# A nanobody against the endopeptidase MepM

A tryptophan in a largely nonpolar loop was the landmark of this site on murein DD-endopeptidase MepM from Nitrososphaerota, alongside strands bearing aromatic and charged side chains. All structures and outcomes here were computed rather than measured, with each effect judged from a predicted interface.

Target: MSSKNSYSLPILKRLITRIDRTSSPAHVGKLKNAVDFLAPIGTPVLAAAEGVVTYVEDRYNIGGPDFSYQKFSNFIVLRHSNDEFSRYDHLNCQSSKVKVNQRVRCGEHIANVGMTGFTFVPHLHFQVFVFTGPNIWVDYVTLAISFVEDV

Starting nanobody: EVQLLESGGGEVQPGGSLRLSCAASGFTFSSYFMSWYRQAPGKQREWVSTITADGFKRYAESVKGRFTISRDNAKNTLYLQMSSLRAEDTAVYYCAKVTLSGYGHYDATYSWGQGTLVTVKP

This is the structural model for those sequences.
Amino acid sequence: MSSKNSYSLPILKRLITRIDRTSSPAHVGKLKNAVDFLAPIGTPVLAAAEGVVTYVEDRYNIGGPDFSYQKFSNFIVLRHSNDEFSRYDHLNCQSSKVKVNQRVRCGEHIANVGMTGFTFVPHLHFQVFVFTGPNIWVDYVTLAISFVEDV
Amino acid sequence: EVQLLESGGGEVQPGGSLRLSCAASGFTFSSYFMSWYRQAPGKQREWVSTITADGFKRYAESVKGRFTISRDNAKNTLYLQMSSLRAEDTAVYYCAKVTLSGYGHYDATYSWGQGTLVTVKP
């Protein structure tokens, strides 16, 4: 299932060192459409479409190559048109430039790449998703992302 | 410490209405998703409704069109307006703070209130 909205790259193309589409063991099932953008720590993370900030976590400064680190990921969630949501993970500690309920434009700088949570290298974990039913902890799917430009 | 205190439960006739409230403290209420769950005798706790921090609302199919979730961020209070109540709505209703974790949404963490009993008489 593909996204109805078109999305810009969440990192400037020239700053991306590699794009990895869901080859990780953690990118299975509902996460299969997630995209990893490898980039140095501190690289600006951009809103992939206009929307409203729905969730911000940027308190943690802990990350590592073990699943137990997953609870320490910093991330932002945006709500977009067509009830689609985007999520930006592994953000640097205290790098959020936005607050819940803030409206953002496409391309607005919202945070920085980090290494928080379960990760082996600096990168942005990016996904677009919809809620598919009433139970928010199980009832979502990631969408195949329609990017404005080829990636 | 997160505290959630539900109120507004009671007995009601079929077709009646109740409004549940949940007073929240110990966290920045306006920054979190909030949910209602319920548990009928002998059954597992089931999801009723969720409201995101920015006001987007979702409902279980069994309550859609009859229940309305809302929040007042200035009063740190979550609400559930229940109407057209039926016998199957009899349950203890729980307020929940939803904390999302990692990039795996499998593991949302919940902080629960003590619950308020709703009884819809036969």
């Amino acid at each position: 299932m593909s996204s109805k909205n078109s999305y810009s790259l969440p990192i400037l193309k020239r700053l991306i060192t590699r794009i990895d589409r869901t080859s990780s063991p953690a990118h299975v099932g509902k996460l299969k459409n997630a995209v990893d953008f490898l980039a140095p720590i501190g690289t600006p993370v951009l809103a992939a479409a206009e929307g409203v900030v729905t969730y911000v976590e940027d308190r943690y400064n802990i990350g590592g190559p073990d699943f137990s680190y997953q609870k320490f990921s910093n991330f932002i969630v945006l709500r977009h048109s067509n009830d689609e949501f985007s999520r930006y993970d592994h953000l640097n500690c205290q790098s959020s430039k936005v607050k819940v309920n803030q409206r953002v434009r496409c391309g607005e700088h919202i945070a920085n790449v980090g290494m928080t949570g379960f990760t082996f290298v600096p990168h942005l974990h990016f996904q677009v998703f919809v809620f598919t039913g009433p139970n928010i902890w199980v009832d979502y799917v990631t969408l195949a992302i329609s990017f404005v430009e080829d990636v | 410490e997160v505290q959630l205190l539900e109120s507004g439960g009671g007995e009601v006739q079929p077709g009646g209405s109740l409004r549940l409230s949940c007073a929240a403290s110990g966290f920045t209420f306006s920054s979190y998703f909030m949910s209602w769950y319920r548990q009928a005798p002998g059954k597992q706790r089931e999801w009723v409704s969720t409201i995101t921090a920015d006001g987007f609302k979702r409902y279980a199919e069994s309550v859609k069109g009859r229940f309305t979730i809302s929040r007042d961020n200035a009063k740190n209070t979550l609400y559930l307006q229940m109407s057209s109540l039926r016998a199957e709505d009899t349950a203890v209703y729980y307020c929940a703070k939803v904390t999302l974790s990692g990039y795996g949404h499998y593991d949302a963490t919940y902080s629960w209130g003590q619950g308020t009993l709703v009884t819809v008489k036969p």

Numbering is sequential along each chain, with no antibody scheme, and residues belong to the binder unless assigned to the target. Each mutant was built on the current lead and ranked against it.

## CDR contacts along the target's strands

The first mutant changed Y to W at position 32, where the CDR1 tyrosine grazed target Y55. The thing to know about this mutation is that it weakened the predicted interaction. No reliable pose emerged, and the indole may have been too bulky for this edge.

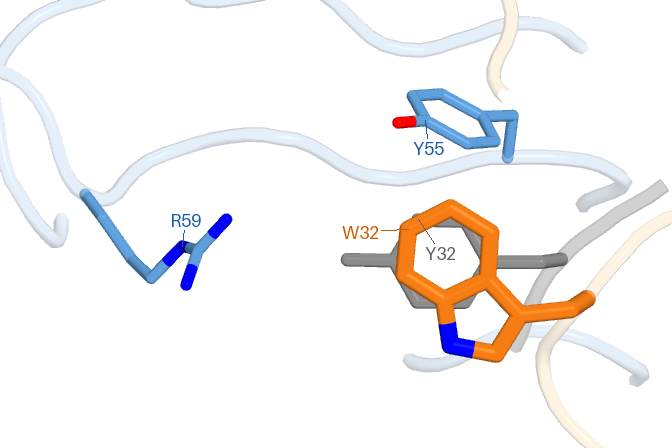
Y to W at position 32 near target Y55 and R59, with the old side chain gray, the new one orange and target residues blue. Only one of the repeated predictions is pictured each time, with dashes for its possible hydrogen bonds; the description keeps to bonds found in a majority of the models.

Next came F to Y at position 56 and Y to P at position 106. F56 lay against target R79, D83 and F85, while Y106 had no steady partner. With both in place, the binder roughly matched the current lead in the prediction, and neither was kept. Y56 preserved the packing, probably because it kept the ring. P106 reached target V138, but R58 stopped packing against target F131.

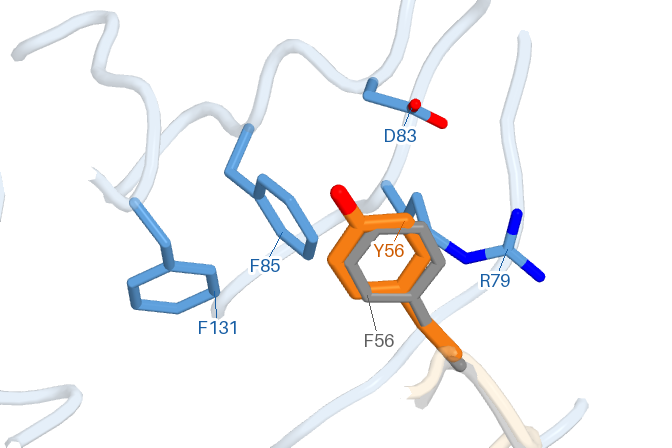
F to Y at position 56, with target R79, D83 and F85.

R to Q at position 58 was paired with H to Y at position 105. R58 rested on target F131 and hydrogen-bonded to its backbone, whereas H105 made no lasting contact. With this pair, the binder was expected to bind less avidly. It could not be placed confidently. Glutamine may have lacked arginine's reach, though neither change was isolated.

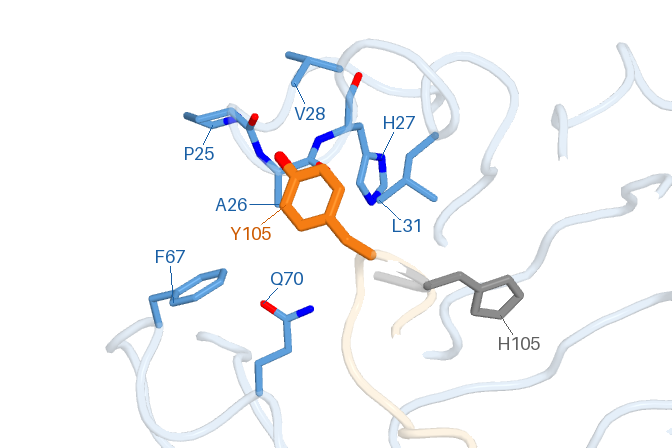
H to Y at position 105, overlaid on the earlier pose near target L31, F67 and Q70.

In CDR3, L to I at position 100 came with G to D at position 104. L100 packed against target Y55 and F75, with a backbone hydrogen bond to the former, and G104 brushed target Q70 and Y140. These mutations made predicted binding weaker. The pose was uncertain, but either beta branching or a charge in place of glycine could have disturbed the loop.

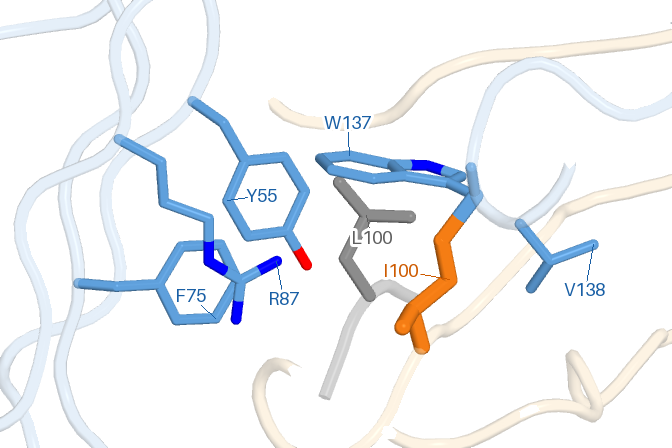
L to I at position 100, with target Y55, F75 and W137.

Another mutant combined T to L at position 52, which had no stable contact, with L to P at position 100, again over target Y55 and F75. So altered, the binder appeared in the model to outbind the current lead, and replaced it. L52 met target F85. P100, lacking an amide hydrogen, lost the backbone bond but added the landmark tryptophan, target W137, to its packing. The backbones of A53 and D54 bonded to target N101, and R58 moved its hydrogen bond to the backbone of target G133. Better nonpolar packing at either site could explain the gain.

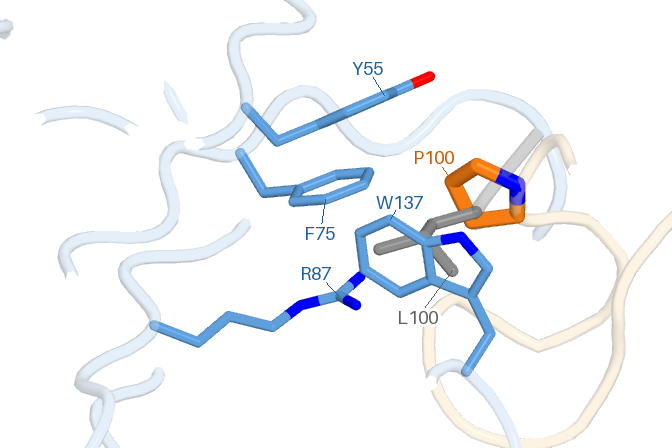
L to P at position 100, with target Y55, F75 and W137.

## The salt bridge and the CDR1 rim

D to Y at position 54 came with Y to S at position 110. D54 formed a salt bridge with target R79 and contacted target V52 and N101, while Y110 hydrogen-bonded to target N135. The point about this pair is that it greatly weakened the modelled interaction. No dependable pose remained, plausibly because two separate polar anchors went at once.

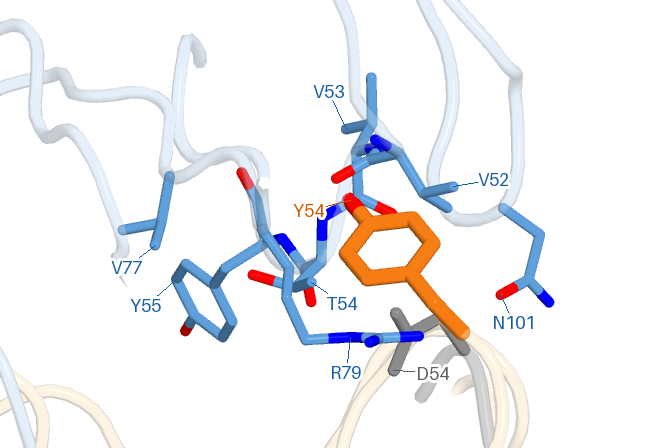
D to Y at position 54, overlaid on the earlier pose near target V52, R79 and N101.

S to N at position 31 altered a residue that skimmed target Y55 and V100. With asparagine there, the binder about equalled the current lead in predicted binding, and serine stayed. The same light contacts persisted, suggesting a tolerant rim position.

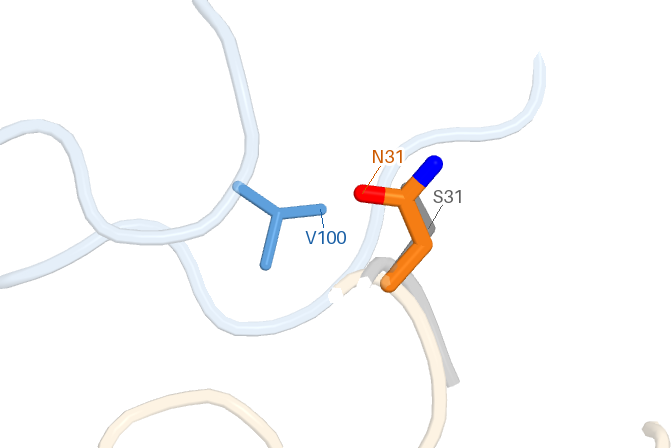
S to N at position 31, beside target V100.

S to W at position 30 accompanied Y to L at position 110. S30 just reached target V100, and Y110 bonded to target N135. With these changes, the binder was predicted to hold the target less tightly. W30 did pack against target V100, but L110 had no steady partner, and both backbone bonds to target N101 vanished. The added packing probably failed to repay the lost hydrogen bonds.

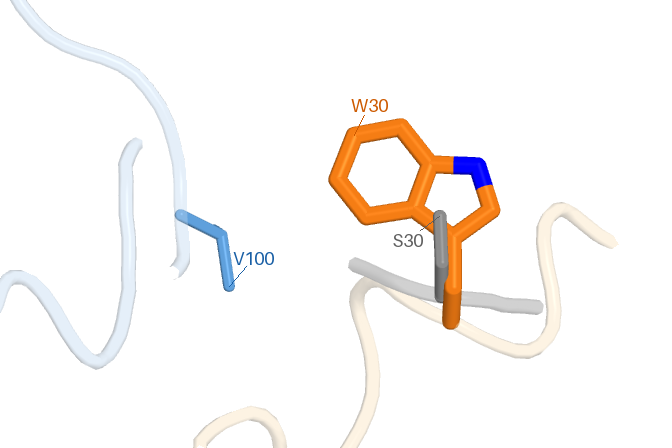
S to W at position 30, beside target V100.

## The aromatic patch and its polar neighbours

P to Y at position 100 replaced the proline nestled against target Y55, F75 and W137. It made computed binding much weaker. The model settled on no clear pose, and I suspect tyrosine was too large to fit among those rings.

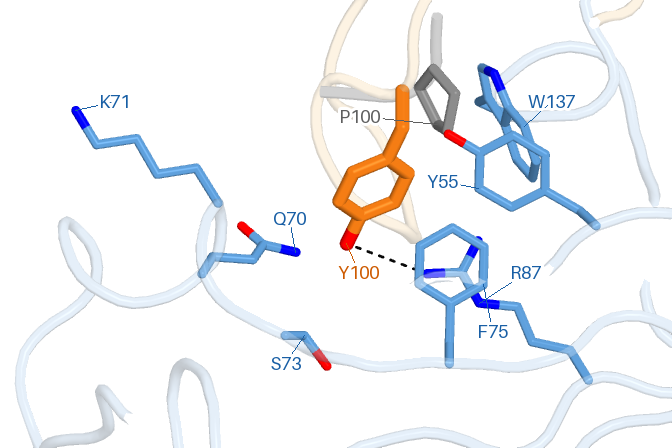
P to Y at position 100, with target Y55, F75 and W137.

P to L at position 100, on the same patch, came with H to Y at position 105. In the current lead, H105 packed against target L31 and R87 and bonded through its backbone to target K30. This binder appeared to underperform the current lead in the prediction. L100 touched all three aromatics and regained its backbone bond, but Y105 merely grazed target Q70. Y106 also let go of target K30, and Y110 of target N135, suggesting that CDR3 had shifted.

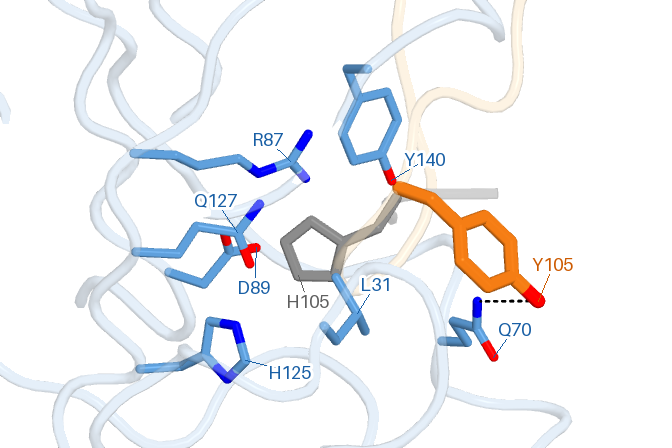
H to Y at position 105, with target L31, Q70 and R87.

F to Y at position 33 was joined by R to Q at position 58. F33 leaned on target I136 and W137, while R58 engaged target F131 and the backbone of target G133. What matters here is that the predicted interaction weakened sharply. Without a trustworthy pose the cause was unclear, although both mutants carrying Q58 had now lost ground.

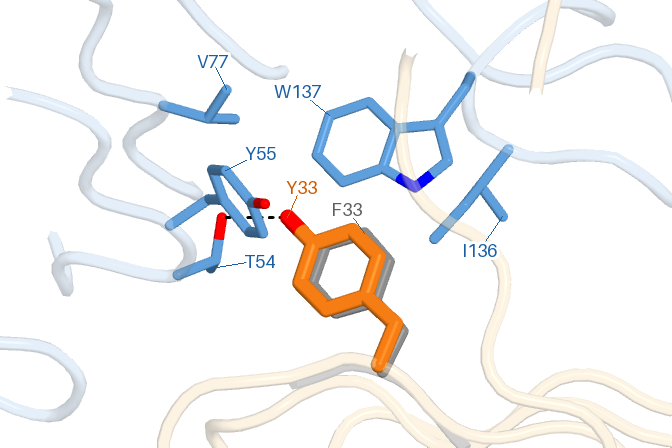
F to Y at position 33, with target Y55, I136 and W137.

S to N at position 31 was then combined with H to Y at position 105, changing the light contact with target Y55 and V100 and the hold on target K30, L31 and R87. With both in place, the binder ranked about level with the current lead in modelled binding and was not kept. N31 stayed peripheral, while Y105 retained histidine's contacts, adding packing with target Q70 and a hydrogen bond to target D89 for no evident gain. This tolerance pointed to leucine at position 100 as the likelier liability in the earlier pairing with Y105.

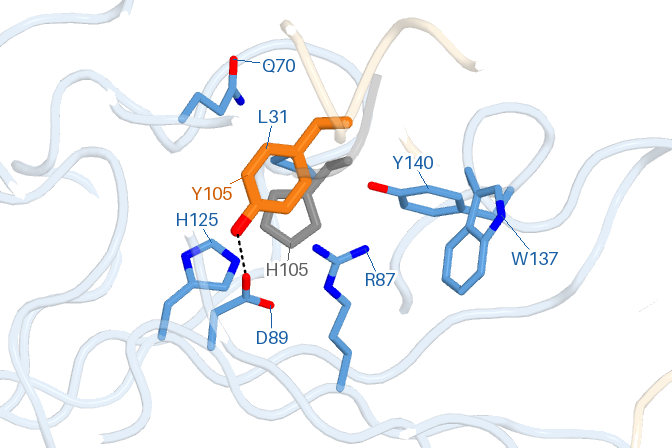
H to Y at position 105, with target L31, Q70, R87 and D89.

S to N at position 31, beside target Y55 and V100, also came with F to A at position 33, removing the ring that lay on target I136 and W137. With these mutations, the binder was expected to bind far more avidly, and it became the current lead. N31 packed against target V100, A33 only brushed target W137, and D54 lost its bond to target N101. Since N31 alone had been neutral, alanine was the likely cause. The contacts did not explain so large a gain, but phenylalanine may have crowded the target's loop.

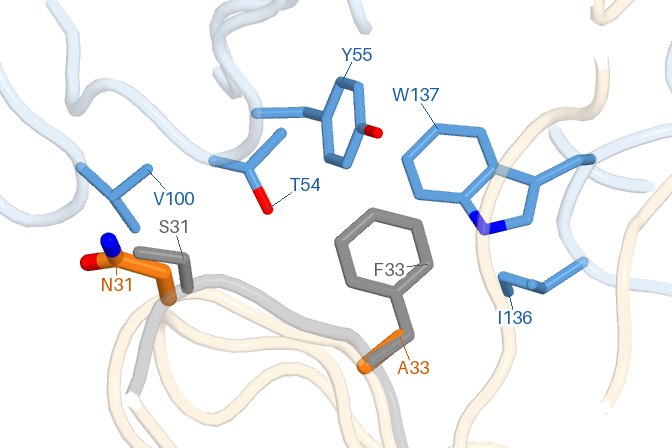
F to A at position 33 and S to N at position 31, with target V100, I136 and W137.

## Around the target's tryptophan loop

F to T at position 56 was paired with G to V at position 104. F56 covered target R79, D83 and F85, and G104 lightly touched target Y140. The pair made predicted binding far weaker. No convincing pose was found. Losing the ring, crowding the CDR3 turn, or both could have been responsible.

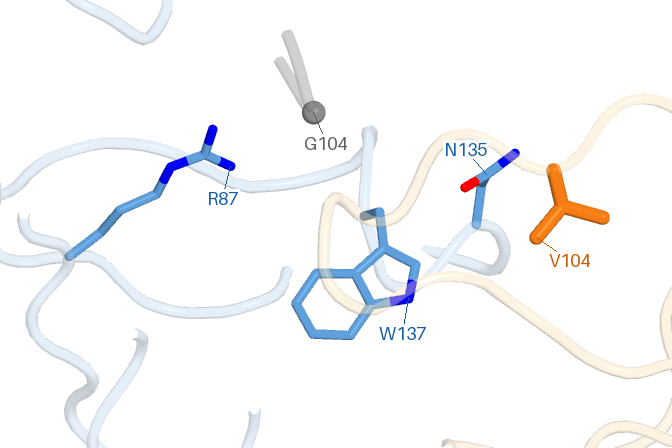
G to V at position 104, overlaid on the earlier pose near target R87, N135 and W137.

T to W at position 99 enlarged a residue that skirted target Y55 and W137. With tryptophan in place, the binder appeared in the model to outbind the current lead, and was carried forward. W99 itself hardly touched target W137. Elsewhere, T50 bonded to the backbone of target P134, F56 reached target F131 and Y103 met target D89, while N31 lost its packing with target V100 and P100 with target F75. The benefit was probably indirect, through reseating of the loops.

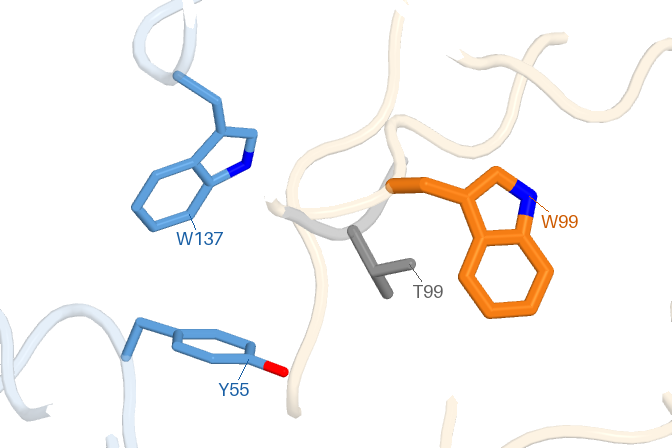
T to W at position 99, with target Y55 and W137.

R to V at position 58 came with Y to Q at position 110. R58 packed against target F131 and bonded to its backbone, and Y110 bonded to target N135. The thing to note is that the computed interaction became much weaker. The pose was unresolved, perhaps because two holds on the same target loop were lost together.

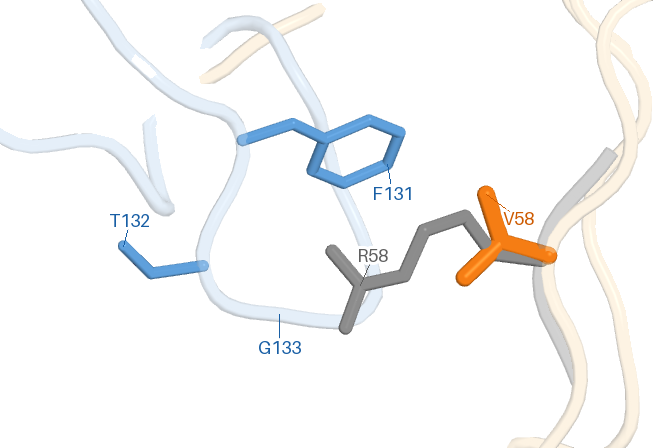
R to V at position 58, overlaid on the earlier pose near target F131, T132 and G133.

F to V at position 56 removed the ring spanning target R79, D83, F85 and F131. With valine there, the binder fell far below the current lead in predicted binding. It had no reliable pose, and a short, branched side chain presumably could not cover a surface that phenylalanine and tyrosine both had.

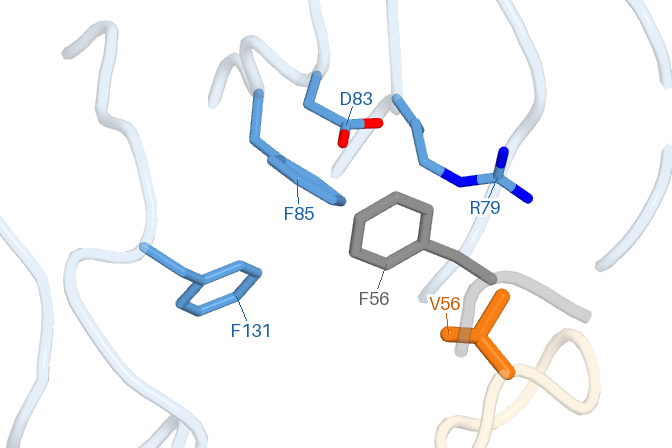
F to V at position 56, with target R79, D83, F85 and F131.

## The interface as a whole

The best design was the W99 mutant, which also carried N31, A33, L52 and P100. It ranked far above the start in predicted binding, with a confidently modelled interface.

Its sequence: EVQLLESGGGEVQPGGSLRLSCAASGFTFSNYAMSWYRQAPGKQREWVSTILADGFKRYAESVKGRFTISRDNAKNTLYLQMSSLRAEDTAVYYCAKVWPSGYGHYDATYSWGQGTLVTVKP

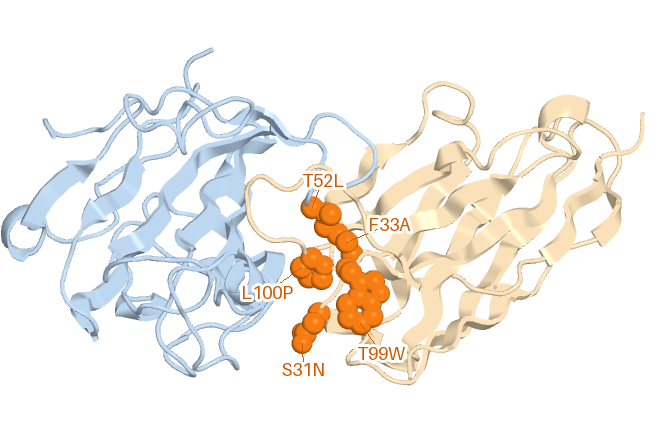
The whole final complex, with the target pale blue, the binder pale orange and side chains that differ from the start as orange spheres.

In CDR2, the predictions favored an aromatic ring at position 56 over target R79, D83, F85 and F131. They also supported leucine at 52 against target F85, aspartate at 54 for target R79 and arginine at 58 for target F131, though these three were only changed alongside other residues.

In CDR3, they favored compact proline at 100 against target Y55 and W137, tryptophan at 99 and, again on paired evidence, glycine at 104 and tyrosine at 110 for target N135. Y103, never varied, packed against target L31, R87, D89, H90 and H125, while position 105 could take histidine or tyrosine.

In CDR1, small alanine was preferred at 33. The predictions argued against tryptophan at 32, a bulky aromatic at 100, short branched residues at 56, and giving up the polar contacts at 54, 58 and 110.